The target was a bacterial 2-iminobutanoate/2-iminopropanoate deaminase.

Target sequence: MKNIKITCKNAPKAIGPYSHAVEASGKLLFVSGQLPVDPKTNKFVARGIVEQTQQALMNAKAILKTAGYELTDICKTTVFLSDIQNFTAMNQVYAEILGEVNPARSAFEVANLPLGALVEIELIASK

Starting nanobody, numbered sequentially rather than by an antibody scheme: DVQLQASGGGSVQAGGSLRLSCVASQNLLSIYSIGWYRQVPGSQRERVALIGRYFTDYAGSVEGRFTISRDNAKNSIYLQMNNLKPEDSAVYYCRAYAGGSYWGQGTQVTVSS

Here is the predicted structure of the unmutated complex.
């Protein structure tokens, strides 16, 4: 039992699939930012934000499994968006997969992403 | 609030199969995810399988043997459990995530050697 979710009554309420903080003391795994590249074809997923978010998270899941980690071990995520207007649609896909895990999270708009991607997701796991 | 009714538990010999069902009171497309957890007395609940609109996931201990599916028209999910082992014996709970967790009542699965 390594990850402890922290809720602070004196901070703004978390209104999404994330925690105020996560305390982690286990063996750390740092997962590189995942772009929406299909591992079967090694091609960029030239689709919308939903498909790209799904692919980025599926890539992250595969890396976790290779390293012997599970989705429930994720303690921190960072979501990079090329356009903040995509936040709600990204968040829907994210919540399906990670909503109950509820990692600490930052999500924000950046000027550009590699390959013209709409989203990139990096994460840290601990167990 | 999401109301969940689980069914389909029972007793089976090792190597056998069971199919669990869970009916949700809301349209499955209006919730983020729904799935199955199991609990052996004295242990924490373990996530077994999860299904959303775009994603499915399984615990490593059941991958390849269990299959989660859904029928959106019936607001139902199913867990097909094949090649059951004694260590799969547990109370199985249906759970929905819709900004918070909502749990159904448990259904007992017992696998005898």
């Amino acid at each position: 039992m390594k990850n402890i979710k922290i809720t602070c009554k004196n901070a703004p309420k978390a209104i999404g699939p994330y925690s105020h903080a996560v305390e982690a003391s286990g063996k750390l795994l740092f997962v590189s930012g995942q772009l929406p590249v299909d591992p079967k074809t090694n091609k960029f997923v030239a689709r919308g934000i939903v498909e790209q978010t799904q692919q980025a998270l599926m890539n992250a899941k595969a890396i976790l499994k290779t390293a012997g980690y599970e989705l429930t071990d994720i303690c921190k995520t960072t979501v990079f968006l090329s356009d903040i207007q995509n936040f709600t649609a990204m968040n829907q896909v994210y919540a399906e997969i990670l909503g109950e895990v509820n990692p600490a999270r930052s999500a924000f708009e950046v000027a550009n992403l590699p390959l013209g991607a709409l989203v990139e997701i990096e994460l840290i796991a601990s167990k | 609030d999401v109301q969940l009714q689980a069914s389909g538990g029972g007793s089976v010999q090792a190597g056998g199969s069971l199919r669990l069902s869970c009916v949700a009171s809301q349209n499955l497309l209006s919730i983020y995810s729904i799935g199955w957890y199991r609990q052996v007395p004295g242990s924490q609940r373990e996530r077994v399988a999860l299904i959303g609109r775009y994603f499915t996931d399984y615990a490593g201990s059941v991958e390849g043997r269990f299959t989660i599916s859904r029928d959106n028209a019936k607001n139902s999910i199913y867990l097909q459990m094949n090649n059951l082992k004694p260590e799969d014996s547990a109370v199985y709970y249906c759970r929905a995530y819709a900004g918070g967790s909502y749990w159904g009542q448990g259904t007992q699965v017992t696998v005898s050697s």

All structures and effects on binding described here were predicted by computer, not measured in a laboratory.

## Step 1: G52L

G52L put a leucine in place of a CDR2 glycine that only grazed the target's E96. In this variant, predicted recognition of the target was poorer than in the starting design, which remained the current lead. The variant could not be placed on the target with confidence. Leucine may have been too bulky here, or the loop may have needed glycine's flexibility.

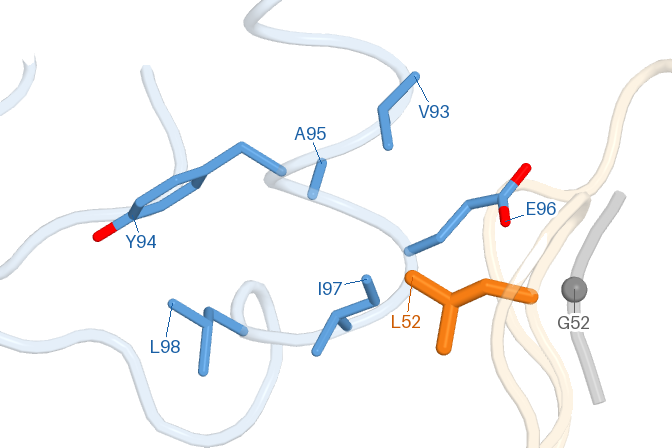
G52L laid onto the earlier design's pose beside target residues V93 to L98, with the old side chain in gray, the new one in orange and the target's residues in blue. Dashes in these pictures mark polar contacts in a single prediction; the discussion ignores those that don't recur across predictions.

## Step 2: Y97L

The binder's Y97, in CDR3, lay against the target's G99 and hydrogen-bonded to its backbone. Y97L made predicted binding much weaker and was dropped. No reliable complex emerged. Glycine leaves the backbone exposed, and a flat ring probably covered that surface better than a branched leucine could.

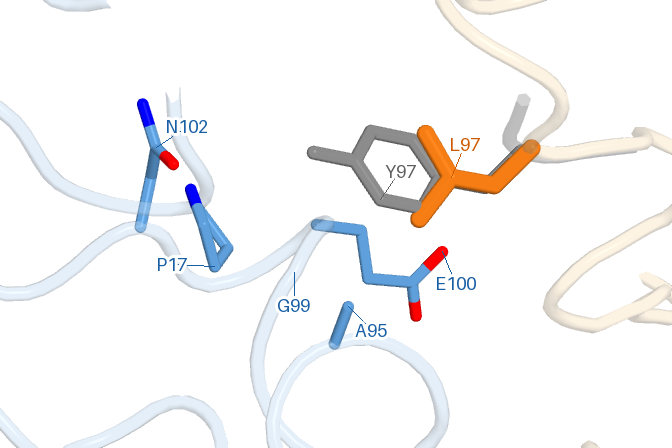
Y97L laid onto the earlier design's pose, with target residues P17, A95, G99, E100 and N102.

## Step 3: R53M

R53, in the binder's CDR2, hydrogen-bonded through its backbone to the target's E96. With R53M in place, the target was predicted to be engaged less well than by the current lead. The binding mode became uncertain. Methionine has the same backbone, so that bond alone did not explain the loss, though a polar side chain may have suited the acidic surroundings better.

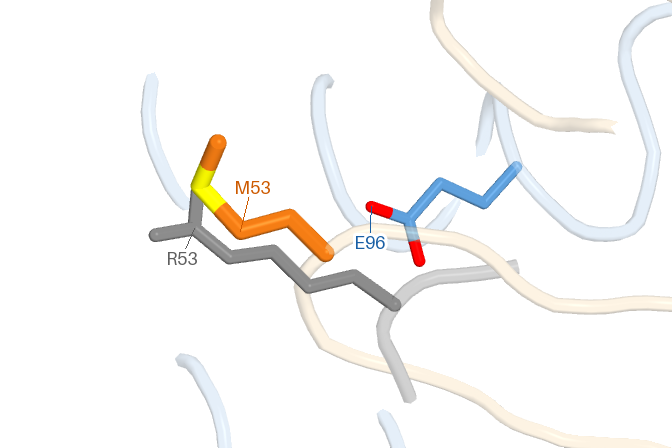
R53M with the target's E96.

## Step 4: S33F

The binder's S33, in CDR1, rested against the target's E96. After S33F, the model showed a loss in affinity relative to the current lead. It found no convincing placement for the variant, possibly because a phenyl ring could not fit where a serine had sat.

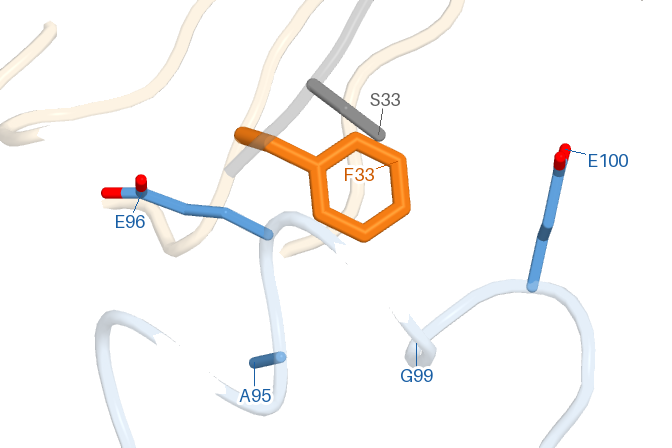
S33F with target residues A95, E96, G99 and E100.

## Step 5: R95N

R95, in the binder's CDR3, pressed against the target's E100 and formed a salt bridge with it. The change modeled was R95N, which appeared to enhance binding greatly, and this variant became the current lead.

Asparagine made only marginal contact with E100. Elsewhere, the binder's Y32 gained contact with the target's E96, and framework residues Q44 and R47 reached the target's K2 and T72, respectively. The long arginine may have kept the surfaces from settling together, at a cost greater than its salt bridge repaid.

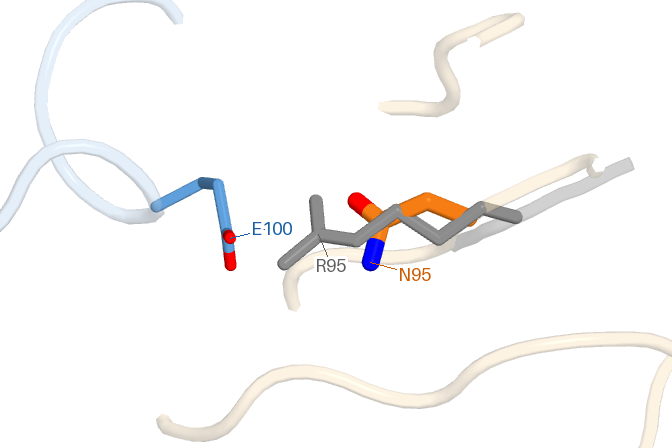
R95N with the target's E100.

## Step 6: Y97S

In the current lead, the binder's Y97 covered the target's A95, G99 and E100. The modeled complex suggested that Y97S loosened binding considerably, so tyrosine stayed. The variant had no dependable pose. Serine offered a hydroxyl but no ring, which, together with the leucine result, pointed to a need for a broad aromatic face.

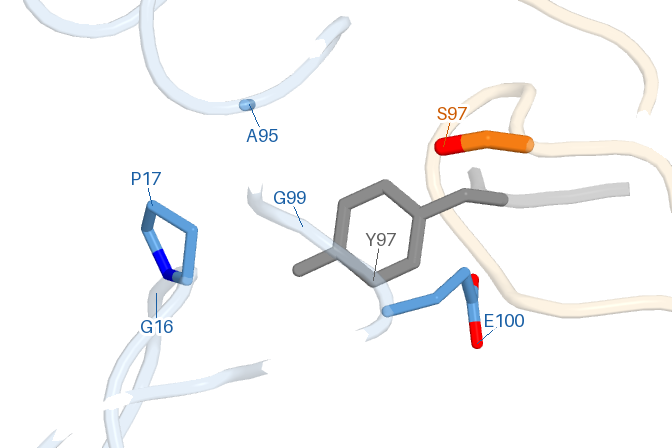
Y97S with target residues G16, P17, A95, G99 and E100.

## Step 7: Y32N

The binder's Y32, in CDR1, leaned on the target's Q92, A95 and E96. In the Y32N variant, predicted recognition of the target was better, and the change was carried forward.

Asparagine just brushed E96. The binder's D57 gained contact with the target's I97, while the binder's Y97 lost contact with the target's A95. These shifts did not clearly explain the gain, although removing the ring may have let the nanobody sit more comfortably against the helix.

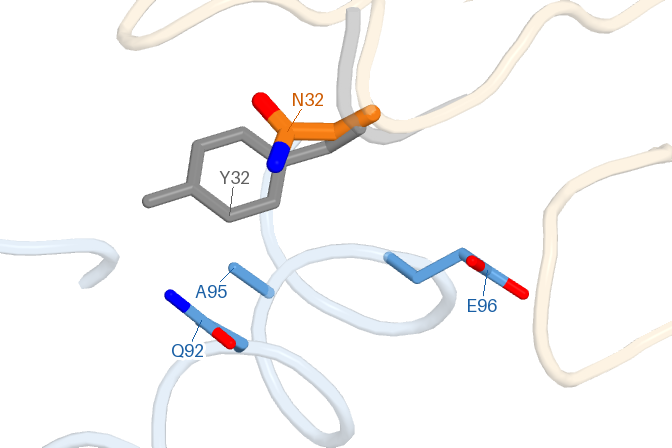
Y32N with target residues Q92, A95 and E96.

## Step 8: I34L/R53Q/S101G

This step changed the binder's I34 in CDR1, which had no lasting contact with the target, R53 in CDR2, whose backbone bonded to the target's E96, and S101 in CDR3, which grazed the target's E100. I34L/R53Q/S101G made predicted binding stronger, and all three changes entered the current lead.

Each new residue contacted the target much as its predecessor had. The binder's N95 gained a hydrogen bond to E100, while framework residue Y37 stopped resting against that glutamate. A small adjustment around E100 may have helped, but no single change could be credited. Position 53 apparently did not need a positive charge in this background.

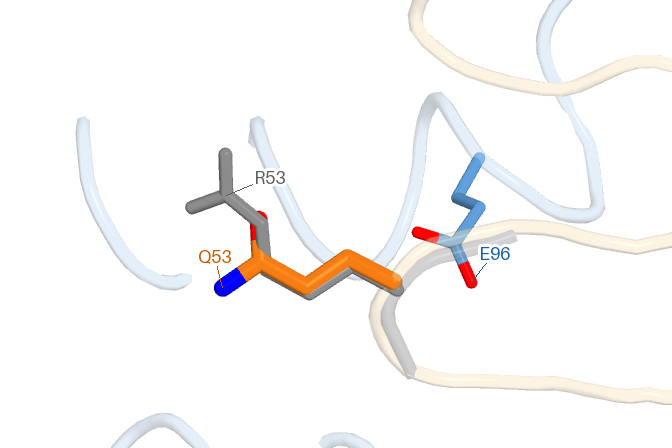
R53Q with the target's E96.

## Step 9: F55Y

The binder's F55, in CDR2, nestled among the target's Q54, L57, M58, V93, E96 and I97, and its backbone hydrogen-bonded to E96. With F55Y in place, the target was predicted to be engaged far less well than by the current lead, and the change was discarded.

Tyrosine kept the backbone bond, but its packing shrank to M58 and I97. The binder's L50 also took over from its D57 in touching I97. The largely hydrophobic pocket probably had neither room nor a bonding partner for a hydroxyl, which would have forced the ring to shift.

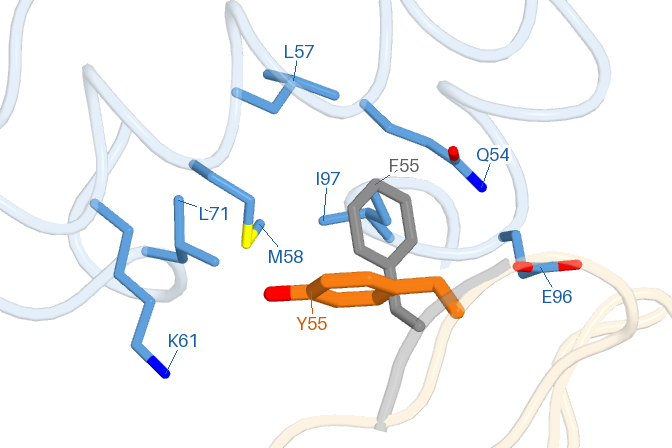
F55Y with target residues Q54, L57, M58, K61, L71, E96 and I97.

## Step 10: N95R

The binder's N95 lay against the target's E100 and hydrogen-bonded to it. After N95R, which restored the starting residue, the model showed a large loss in affinity, so asparagine was retained.

The salt bridge returned, the binder's Y37 bonded to E100, and its L50 met the target's I97. However, the binder's R47 lost its contact with the target's T72 and its bond to the I97 backbone, and the binder's D57 also left I97. As in step 5, arginine seemed to satisfy E100 at the expense of the wider fit.

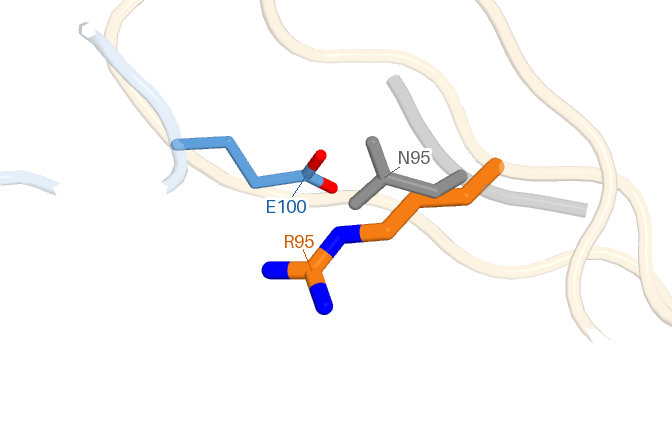
N95R with the target's E100.

## Step 11: Y54R/N95R/G101D

The binder's Y54, in CDR2, lay across the target's V50, Q54, V93 and E96, with backbone hydrogen bonds to Q54 and E96. In CDR3, N95 bonded to the target's E100 and G101 skimmed it. Modeled together, Y54R/N95R/G101D appeared to impair binding severely, and none of the changes was kept.

R54 retained the backbone bonds and formed a salt bridge with E96, but packed only against V50. R95 touched E100 without a salt bridge, which the binder's R47 made instead, and D101 had no stable contact. The binder's S33 and R47 lost their bonds to the target's backbone. N95R had been costly alone and might account for much of the loss, but the contributions could not be separated.

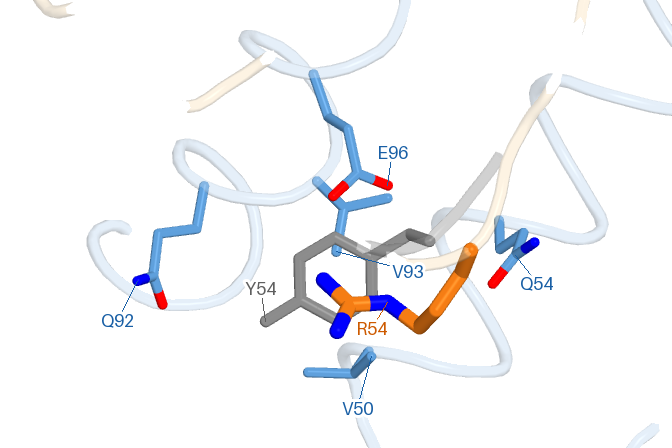
Y54R with target residues V50, Q54, Q92, V93 and E96.

## Step 12: G101R

The binder's G101 sat at the edge of the interface, scarcely reaching the target's E100. The modeled complex suggested that G101R loosened binding sharply relative to the current lead. No trustworthy pose was obtained. Although arginine complements glutamate in charge, it may have crowded this corner or altered the shape of CDR3.

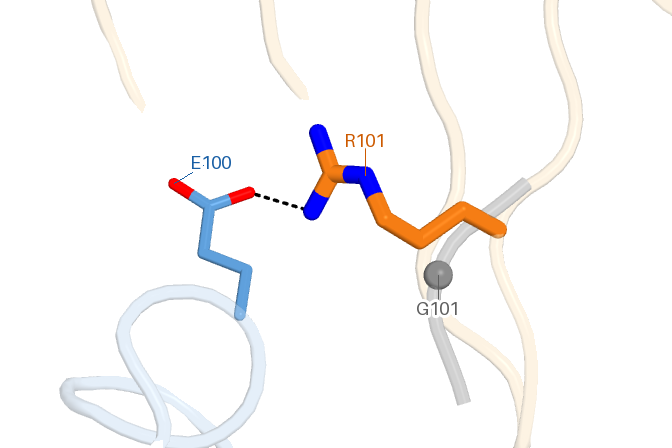
G101R with the target's E100.

## Step 13: S33T

In the current lead, the binder's S33 sat against the target's E96 and hydrogen-bonded to its backbone. In the S33T variant, predicted recognition of the target was far poorer, and serine stayed. The model could not settle on a binding mode. Threonine keeps the hydroxyl and adds only a methyl group, so the site probably had very little spare room.

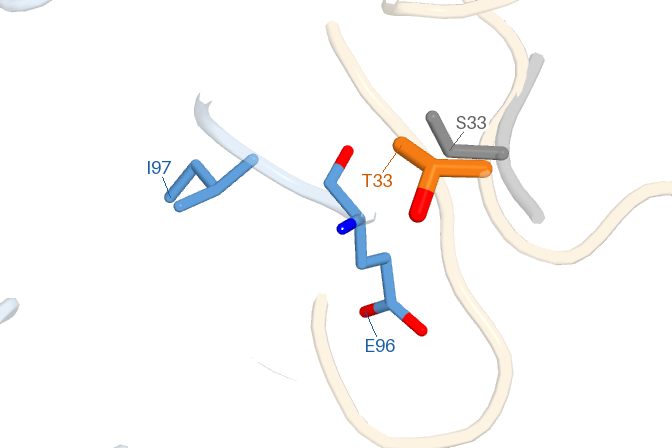
S33T laid onto the earlier design's pose, with target residues E96 and I97.

## Step 14: Y97N

The binder's Y97 now rested on the target's G99 and E100. Y97N made predicted binding much weaker and was not adopted.

Asparagine bonded to the target's E96 backbone, and the binder's Y37 and Q44 gained hydrogen bonds to the target's E100 and K2, respectively. However, the ring's packing was gone, the binder's S33 and R47 lost their bonds to the target's backbone, and R47 left the target's T72. New polar contacts apparently could not replace a ring that helped hold the nanobody in position.

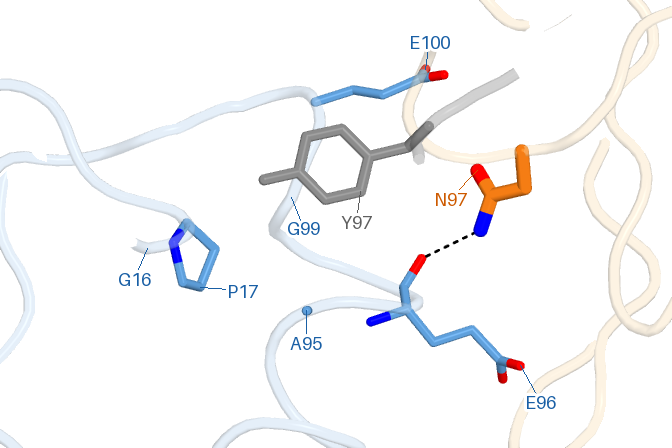
Y97N with target residues G16, P17, A95, E96, G99 and E100.

## Step 15: S33R/L50V/A59Y

The binder's S33 bonded to the target's E96 backbone. In CDR2, L50 lightly touched the target's E96 and I97, and A59 grazed the target's E70. With S33R/L50V/A59Y in place, the target was predicted to be engaged far less well, and the current lead stood. The variant's placement was unreliable. Given the other results at position 33, arginine was a plausible culprit, but neither CDR2 change was tested alone.

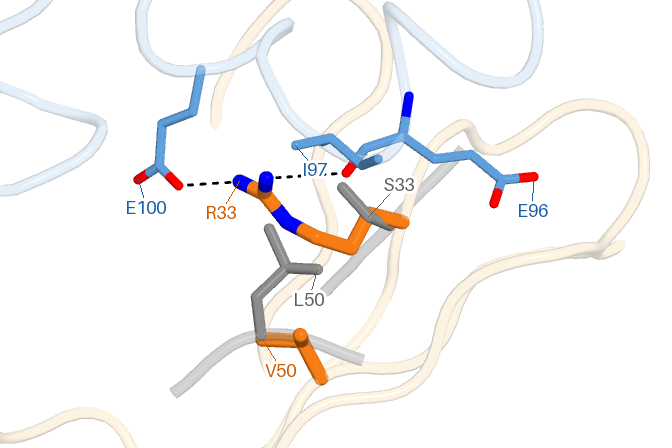
S33R and L50V with target residues E96, I97 and E100.

## Step 16: S33K

S33K put a lysine in place of the same CDR1 serine, which touched the target's E96 and bonded to its backbone. After this change, the model showed a large loss in affinity relative to the current lead. It gave no credible pose. Aromatic, branched and basic replacements had all fared poorly here, suggesting that small size mattered more than a charge opposite to that of E96.

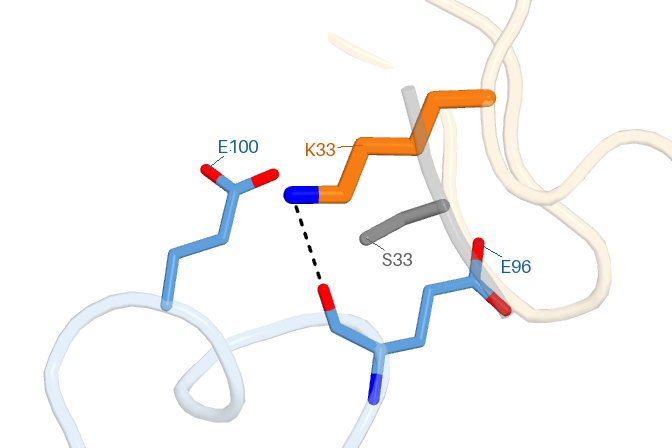
S33K with target residues E96 and E100.

## Step 17: Y54R

The binder's Y54 spanned the target's V50, Q54, V93 and E96, with its backbone bonded to Q54 and E96. Modeled alone, Y54R appeared to impair binding, though less than the combination in step 11, and it was not kept.

Arginine formed a salt bridge with E96 and kept the V50 contact and the backbone bond to E96, but lost the remaining packing and the bond to Q54. The neighboring F55 stopped packing against the target's L57 and E96. New contacts elsewhere, including a backbone bond from the binder's T56 to the target's K61, did not compensate. The tyrosine ring probably both covered the valines and helped seat F55.

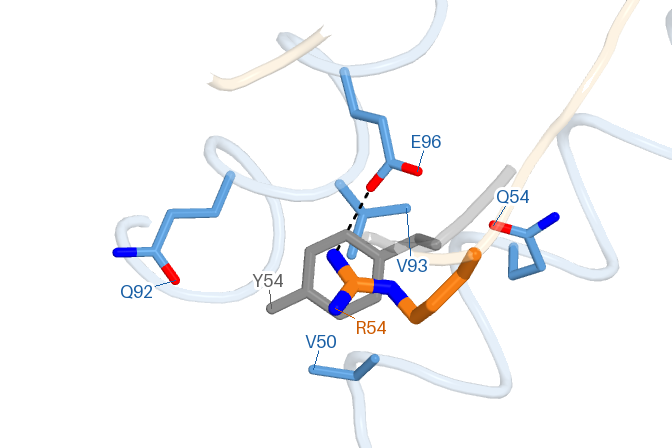
Y54R with target residues V50, Q54, Q92, V93 and E96.

## The best design and what the predictions favored

The best design was the lead from step 8, carrying Y32N/I34L/R53Q/R95N/S101G. It was predicted to bind far better than the starting nanobody, with a confidently modeled interface.

Final sequence: DVQLQASGGGSVQAGGSLRLSCVASQNLLSINSLGWYRQVPGSQRERVALIGQYFTDYAGSVEGRFTISRDNAKNSIYLQMNNLKPEDSAVYYCNAYAGGGYWGQGTQVTVSS

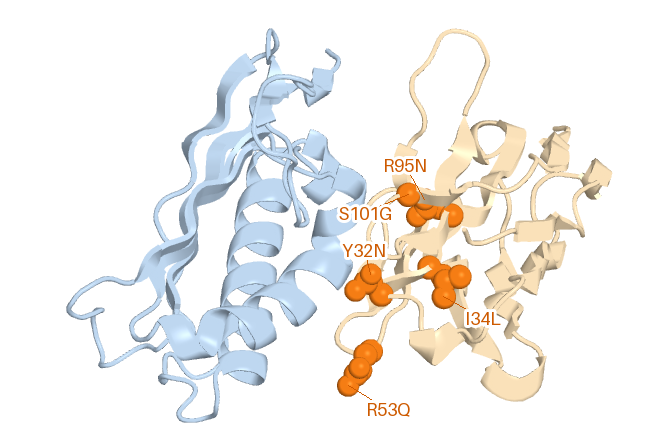
The whole final complex, with the target in pale blue, the binder in pale orange and the side chains that differ from the start as orange spheres.

The predictions favored an interface built on aromatic packing against the target's helices. The binder's F55 filled the pocket lined by the target's L57, M58, V93 and I97, its Y54 covered the target's V50 and V93, and its Y97 lay over the target's G99 and E100. Every replacement tried at these positions lowered predicted binding, even the addition of a hydroxyl to F55.

Around the target's E96 and E100, the predictions favored compact polar side chains: serine at binder position 33 and asparagine at 32 and 95. The backbone of binder residues 53 to 55 bonded to E96, and glycine was preferred over leucine at 52 and over arginine at 101. Further support came from the binder's R47, bonded to the target's I97 backbone, and from salt bridges between the binder's D57 and E63 and the target's K61 and K65, respectively, although these binder positions were never varied.

The predictions argued against enlarging S33, giving up any of the central rings, or adding long basic side chains at binder positions 33, 54, 95 or 101 simply because a target glutamate lay nearby.